Nanobody variants against an alphaproteobacterial biotin attachment protein

The nanobody covers a patch of strands and adjoining loops on a biotin attachment protein from Alphaproteobacteria. This surface mixes aromatic and small aliphatic side chains with acidic groups and exposed backbone.

Target sequence: MNMFDIKLTKLGQTMEEGTVTAWFRTVGERFEVGDPLYECETEKALTEVEATRAGILREILVSDGDVVEVGTVIARADEVD

Starting nanobody (VHH): EVQLVESGGGVVQPGRSLRLSCAASGFTISRHLMHWVRQAPGKGLEWIGNIATFGRTAYNPSLKSLVTISRDDSTNTLYLQMNSLRAEDTAIYYCARGMAIGIGGIYSPEYLKYWGKGTLVTVSS

Co-folded model of the target and the binder:
């Protein structure tokens, strides 16, 4: 079973950074494509980000105040199947 | 040392407004996720809302029209404005810091890492 990175998604043309404000899955929980996965704050919006892959959440790599750049690995998950 | 101290609670009449304060020390409030949570007698924790690092707010949908969260970065203080108070708003009100966990579209405050001692608000005639 291989792992994959969950990265902070670009949510708008001018977005360069954001803060993860919530997770909608806990470590060990399975998620499916289209499930809300995390919430991201930018200067312009507070947005739910949906999963683009199915997986099992294994690690959360960001803290409650970390402002991180688009593309930063914010979590890791196990592949399913 | 992270400390959070709530104040401004007390006995208020139904229909009145109240503003609660949370003084933070040991960290810069604008660099963290800050929440208000309440616990009514005999009930579980109820997440009220938060304010995030860029100043965006989110609220429990059942309370959204009744509450406003703000902060004053120069005094390192978080505020909760509550309007049109009802007897059912009687609770201990806490400020907290941490990442939110949403389960079934409802944020679960029990995972928040740092908590104040709480301030009691009693809505009674």
């Amino acid at each position: 079973m291989n792992m994959f990175d969950i990265k902070l998604t670009k949510l708008g043309q001018t977005m360069e950074e954001g803060t993860v404000t919530a997770w909608f899955r806990t470590v060990g929980e399975r998620f499916e494509v289209g499930d809300p996965l995390y919430e991201c704050e930018t200067e312009k919006a507070l947005t739910e980000v949906e999963a683009t892959r199915a997986g099992i959440l294994r690690e959360i790599l960001v803290s409650d105040g970390d402002v991180v750049e688009v593309g930063t690995v914010i979590a890791r998950a196990d592949e399913v199947d | 040392e992270v400390q959070l101290v709530e104040s401004g609670g007390g006995v208020v009449q139904p229909g009145r407004s109240l503003r609660l304060s949370c003084a933070a020390s040991g960290f810069t409030i604008s660099r963290h996720l800050m929440h208000w949570v309440r616990q009514a007698p005999g009930k579980g924790l109820e997440w009220i809302g938060n304010i995030a690092t860029f100043g965006r707010t989110a609220y429990n949908p059942s309370l959204k029209s009744l509450v406003t969260i703000s902060r004053d970065d120069s005094t390192n203080t978080l505020y909760l404005q509550m309007n049109s108070l009802r007897a059912e708003d009687t609770a201990i009100y806490y400020c907290a810091r941490g990442m939110a966990i949403g389960i079934g579209g409802i944020y679960s405050p029990e995972y928040l890492k740092y908590w104040g001692k709480g301030t009691l608000v009693t809505v009674s005639s």

Numbering runs sequentially along each chain and follows no antibody scheme. All structures and outcomes here are computed, and none has been checked by experiment. At the start, the binder's CDR1 loop sits by target T21 and D64, CDR2 gathers around target E41, and CDR3 runs along target T21 to F24. Each candidate makes its swaps in the working design, the best binder so far.

1. G102->L + Y107->A, both in CDR3, ranks far worse than the starting design. Beforehand, G102 shares a backbone hydrogen bond with target W23, while Y107 rests against target F24 and hydrogen-bonds to target E39. The candidate cannot be placed reliably on the target. Losing the tyrosine's ring and hydroxyl is a plausible cause, but the swaps are not separated.

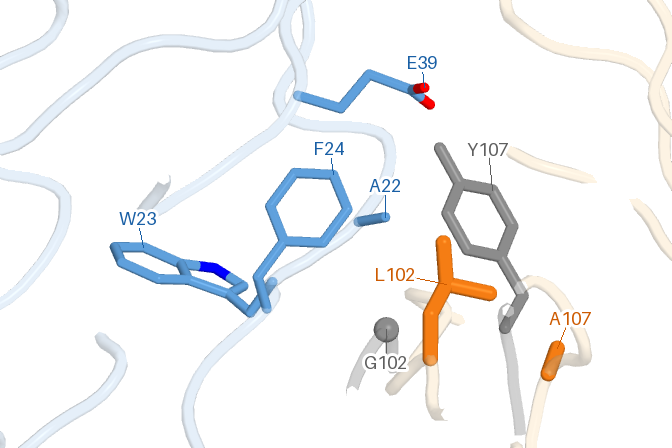
G102->L + Y107->A beside target A22, W23, F24 and E39, with old side chains gray, new ones orange and target residues blue. Dashes in these pictures mark polar contacts in a single prediction; only those that persist from model to model count as bonds in the text.

2. With L33->D + A100->P, computed binding goes down sharply. L33 in CDR1 had touched target T21 and D64, and A100 in CDR3 had paired its backbone with target T21 and W23. No dependable binding geometry emerges. Aspartate could repel target D64, and proline has no amide hydrogen to donate, so either swap may be responsible.

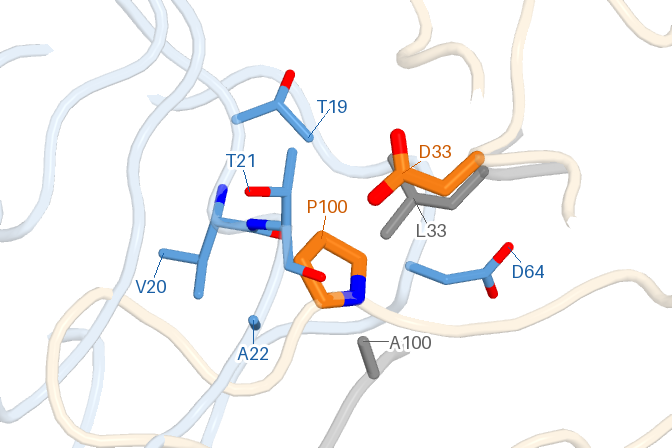
L33->D + A100->P laid onto the earlier design's pose, near target T21, A22 and D64.

3. F54->K in CDR2 makes the modelled interaction much weaker. The phenylalanine lies against target G18 and E41 to E43, with a backbone hydrogen bond to E41. With lysine, the binder's position becomes uncertain. A positive charge might seem suited to these glutamates, but the site appears to value a broad, flat ring more.

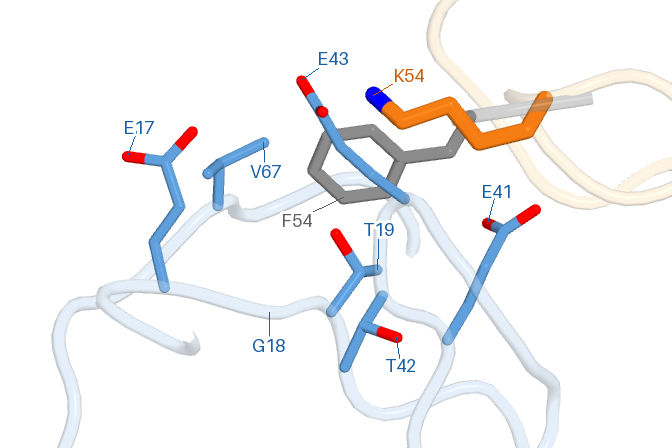
F54->K among target E17, G18, E41, T42 and E43.

4. R97->N + G98->N, at the base of CDR3, ranks far lower. In the working design, R97 forms a salt bridge with target D64, which G98 only grazes. The new contacts cannot be read with confidence. The lost charge may matter, or the loop may need glycine's small size and flexibility.

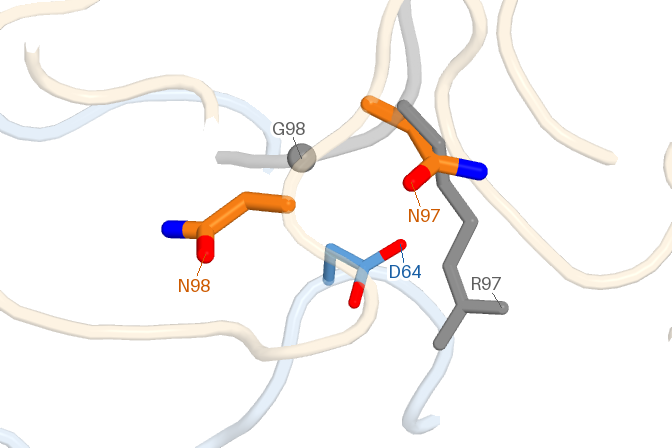
R97->N + G98->N laid onto the earlier design's pose, next to target D64.

5. I101->F in CDR3 ranks better. Isoleucine only brushes target W23 and T26, whereas phenylalanine settles against target W23 and I60. The larger ring probably fills a hydrophobic patch that the shorter side chain hardly reaches. This candidate becomes the working design.

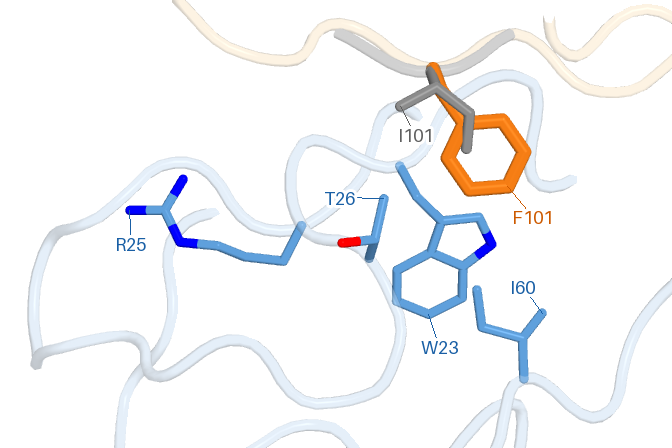
I101->F near target W23, R25, T26 and I60.

6. Under F54->T + G98->K, computed binding drops steeply. The swaps remove the CDR2 ring lying over target G18 and E41 to E43, and put a long side chain where glycine skimmed target D64. The model finds no convincing placement. The result echoes candidate 3, although lysine at 98 could contribute too.

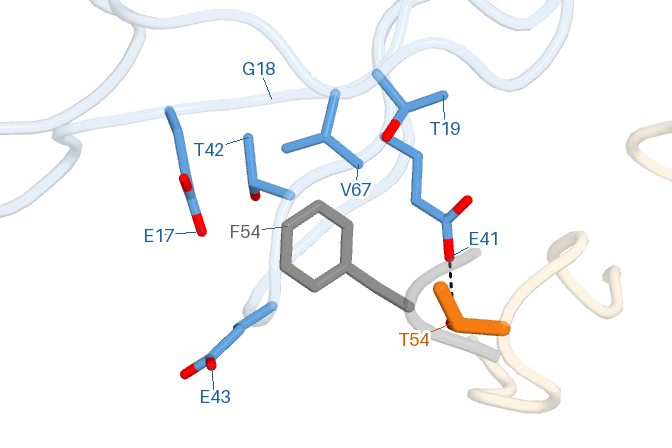
F54->T with target G18, E41, T42, E43 and V67.

7. A52->Y + M99->A ranks far worse. A52 in CDR2 normally sits against target E41, and M99 in CDR3 reaches among target V20, T21, W23, V62 and S63. How the candidate would dock is unresolved. Alanine probably leaves the methionine's niche empty, while tyrosine may crowd CDR2.

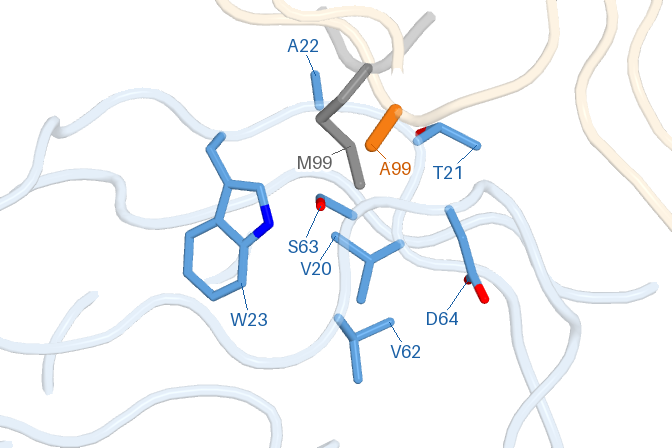
M99->A amid target V20, T21, W23, V62 and S63.

8. The CDR2 pair T53->W + T57->L greatly weakens the modelled interaction. T53 had hydrogen-bonded to target T19 and E41 and touched target G65, while T57 had only glancing contact with target L46. No trustworthy arrangement is predicted. Tryptophan may be too large for this polar spot, though its effect is not isolated.

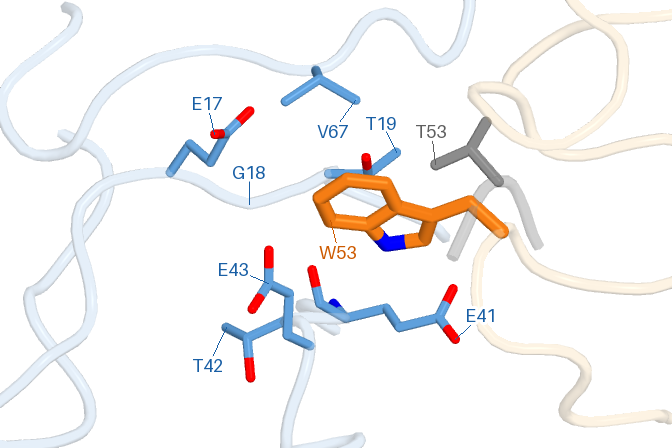
T53->W near target G18, T19, E41 and V67.

9. M99->L + G102->Y ranks lower. Binder L99 contacts only target S63 and D64, giving up methionine's reach to V20, T21, W23 and V62. Binder Y102 keeps the backbone bond to target W23 and gains F24, but binder Y107 loses contact with target A22 and F24. A poorer fit for branched leucine and competition between the tyrosines are both possible explanations.

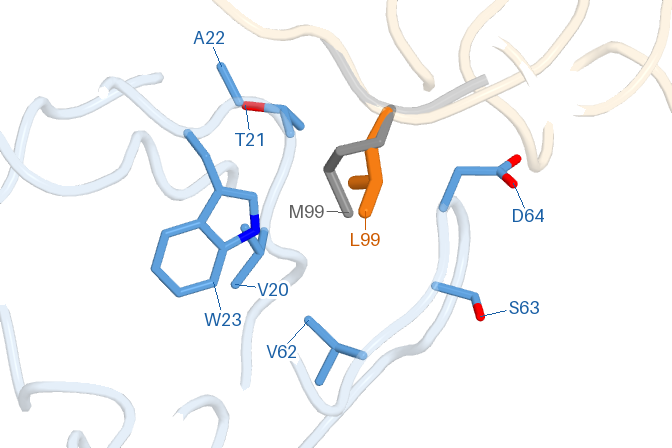
M99->L with target V20, W23, V62, S63 and D64.

10. With L33->I + I103->Y, computed binding goes up. Binder I33 still touches target T21 and D64 and adds a backbone hydrogen bond to D64. In CDR3, position 103 trades target T26 for F24. Binder M99 also gains contact with target D64, while the salt bridge from binder R97 disappears, suggesting that it is dispensable here. Neither swap can take sole credit, and both enter the working design.

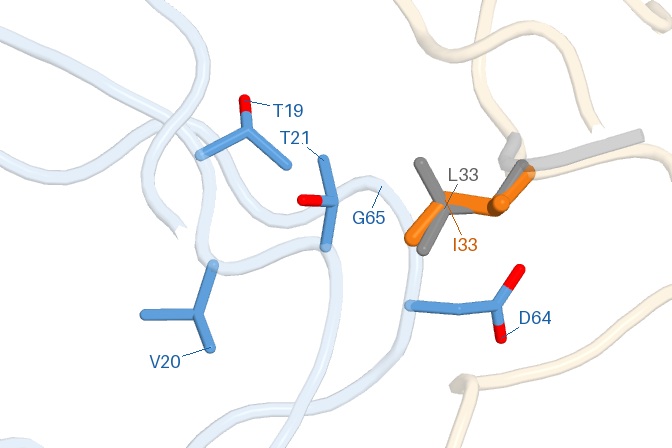
L33->I beside target T19, T21, D64 and G65.

11. G102->I leaves the ranking about level. Isoleucine preserves the backbone bond to target W23 and adds side-chain contact with A22 and F24. However, binder A100 loses its backbone bond to target T21 and its contact with A22, and binder Y103 leaves target F24. Gains and losses seem to cancel, and the working design is unchanged.

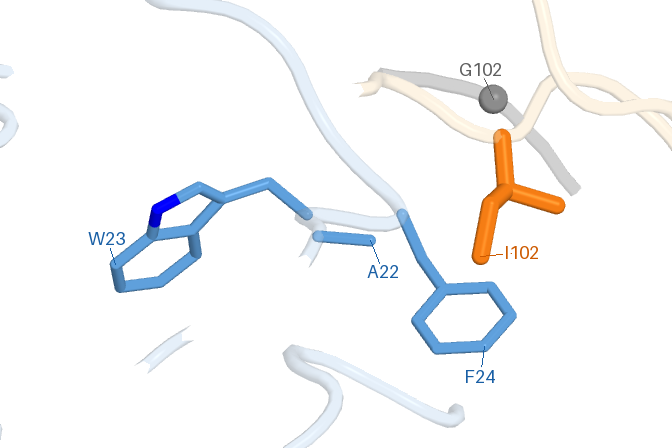
G102->I next to target A22, W23 and F24.

12. G102->I + Y103->I ranks higher. Binder I102 again covers target A22 and F24 and keeps the W23 backbone bond. Position 103 gives up target F24 and only grazes T26, and binder Y107 loses its contacts with target A22 and F24. This time binder A100 keeps its contacts. Since only position 103 differs from candidate 11, I102 appears to work better with the smaller neighbour. Both swaps are carried forward.

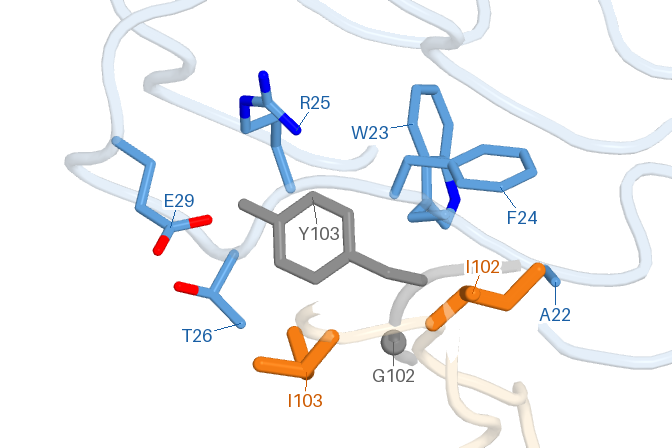
G102->I + Y103->I near target A22, W23, F24 and T26.

13. The modelled interaction gets weaker with A100->Q + I102->T. Binder Q100 retains alanine's backbone bonds to target T21 and W23 and its contact with A22. Binder T102 keeps target W23 and F24 but no longer reaches A22. Reduced hydrophobic coverage may explain the decline, although a cost from glutamine cannot be excluded.

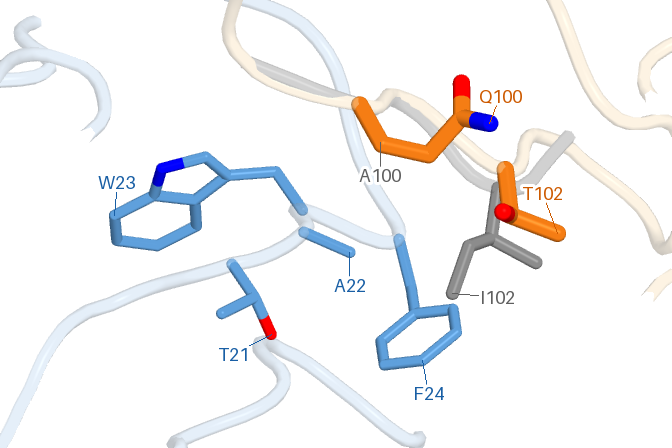
A100->Q + I102->T along target T21, A22, W23 and F24.

14. A52->Y + M99->R ranks far lower. Binder Y52 extends beyond target E41 to T21, E39 and L46, hydrogen-bonding to E39. Binder R99 keeps target T21 and W23 and bonds to the V62 backbone, but loses V20, S63 and D64. Elsewhere, binder I33 parts from target D64, and binder T53 from target G65. The bulkier residues may lift the binder off that target loop, outweighing their new bonds.

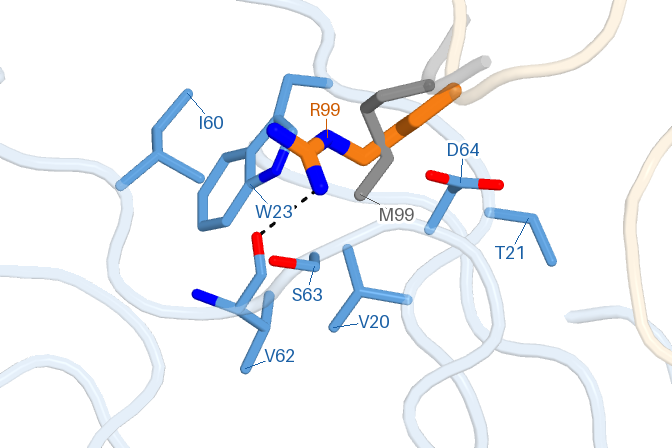
M99->R among target T21, W23, V62, S63 and D64.

15. After I33->K + A100->V, computed binding falls a long way. Binder K33 stays against target T21 but abandons D64 for a salt bridge with E39. Binder V100 retains only the backbone bond to target W23, losing T21 and A22. Binder T53 and M99 also lose target G65 and V62, respectively. The new charge pair apparently cannot repay the wider disruption.

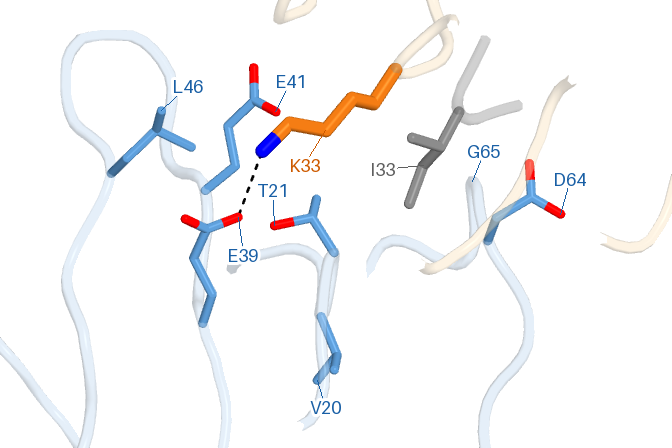
I33->K with target T21, E39, E41 and D64.

16. T53->N ranks about the same as the working design. Asparagine keeps the backbone bond to target E41 and the contact with G65. It exchanges threonine's side-chain bonds to target T19 and E41 for one to the G65 backbone, while binder H32 loses its packing against target D64. The new bond may offset these losses. The swap is not kept.

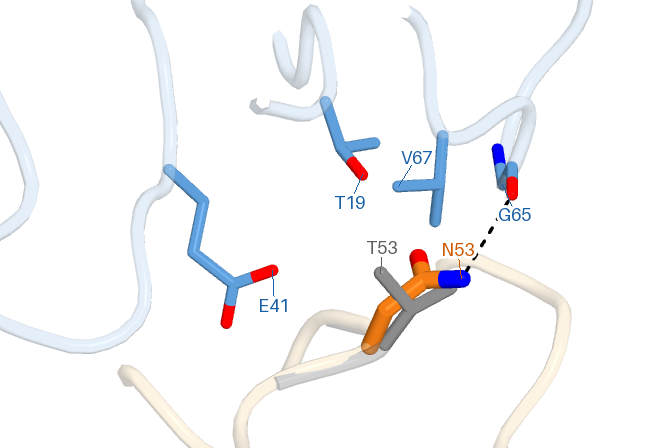
T53->N near target T19, E41, G65 and V67.

17. I102->Y ranks worse. Tyrosine maintains the backbone bond to target W23 and the contact with F24, but misses A22, as threonine did in candidate 13. In this version of the loop, a branched aliphatic side chain seems to span target A22 and F24 better than a large ring does. I102 stays.

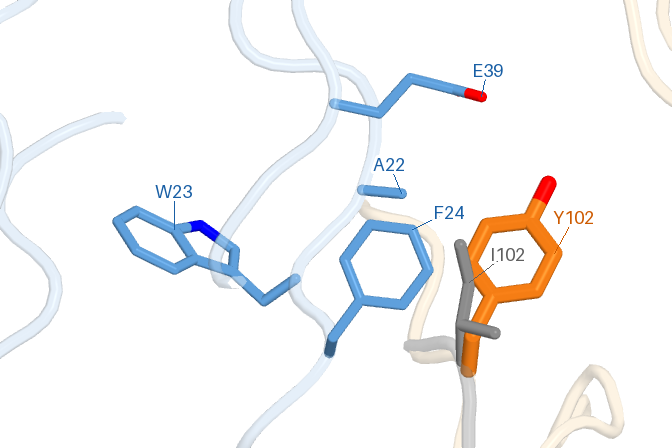
I102->Y beside target A22, W23, F24 and E39.

The best design overall is candidate 12, which ranks far better than the start and has a moderately confident predicted interface. Its net changes are L33->I + I101->F + G102->I, with position 103 back at its starting isoleucine.

Final sequence: EVQLVESGGGVVQPGRSLRLSCAASGFTISRHIMHWVRQAPGKGLEWIGNIATFGRTAYNPSLKSLVTISRDDSTNTLYLQMNSLRAEDTAIYYCARGMAFIIGGIYSPEYLKYWGKGTLVTVSS

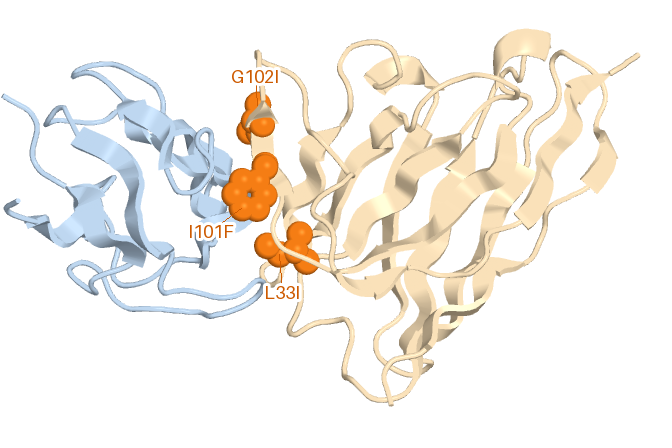
The whole final complex, with the target pale blue, the binder pale orange and side chains that differ from the start as orange spheres.

The predictions favor a binder whose CDR3 pairs its backbone with target T21 and W23, through positions 100 and 102, and covers the nearby hydrophobic surface. They prefer flexible methionine at 99 for the niche around target V20, W23 and V62, small alanine at 100, an aromatic ring at 101 against target W23 and I60, and isoleucine at 102 over target A22 and F24, with isoleucine beside it at 103. Binder Y107 supplies a hydrogen bond to target E39.

In CDR2, the favored arrangement surrounds target E41 with backbone hydrogen bonds from binder positions 53 to 56. It keeps alanine at 52, a modest polar residue such as threonine or asparagine at 53, phenylalanine at 54, and arginine at 56 to bond with the backbone of target E43 and K44. In CDR1, binder H32 and an aliphatic residue at 33 engage target D64.

The predictions argue most directly against lysine at binder position 54 and tyrosine at 102. Charge at 33, tyrosine at 52, tryptophan at 53 and replacements for G98, M99, A100 or Y107 also warrant caution, though that evidence comes only from paired swaps. Despite the acidic surface, every candidate that adds a positive charge ranks far lower, so the models favor close fit and intact backbone bonds over extra charge pairing.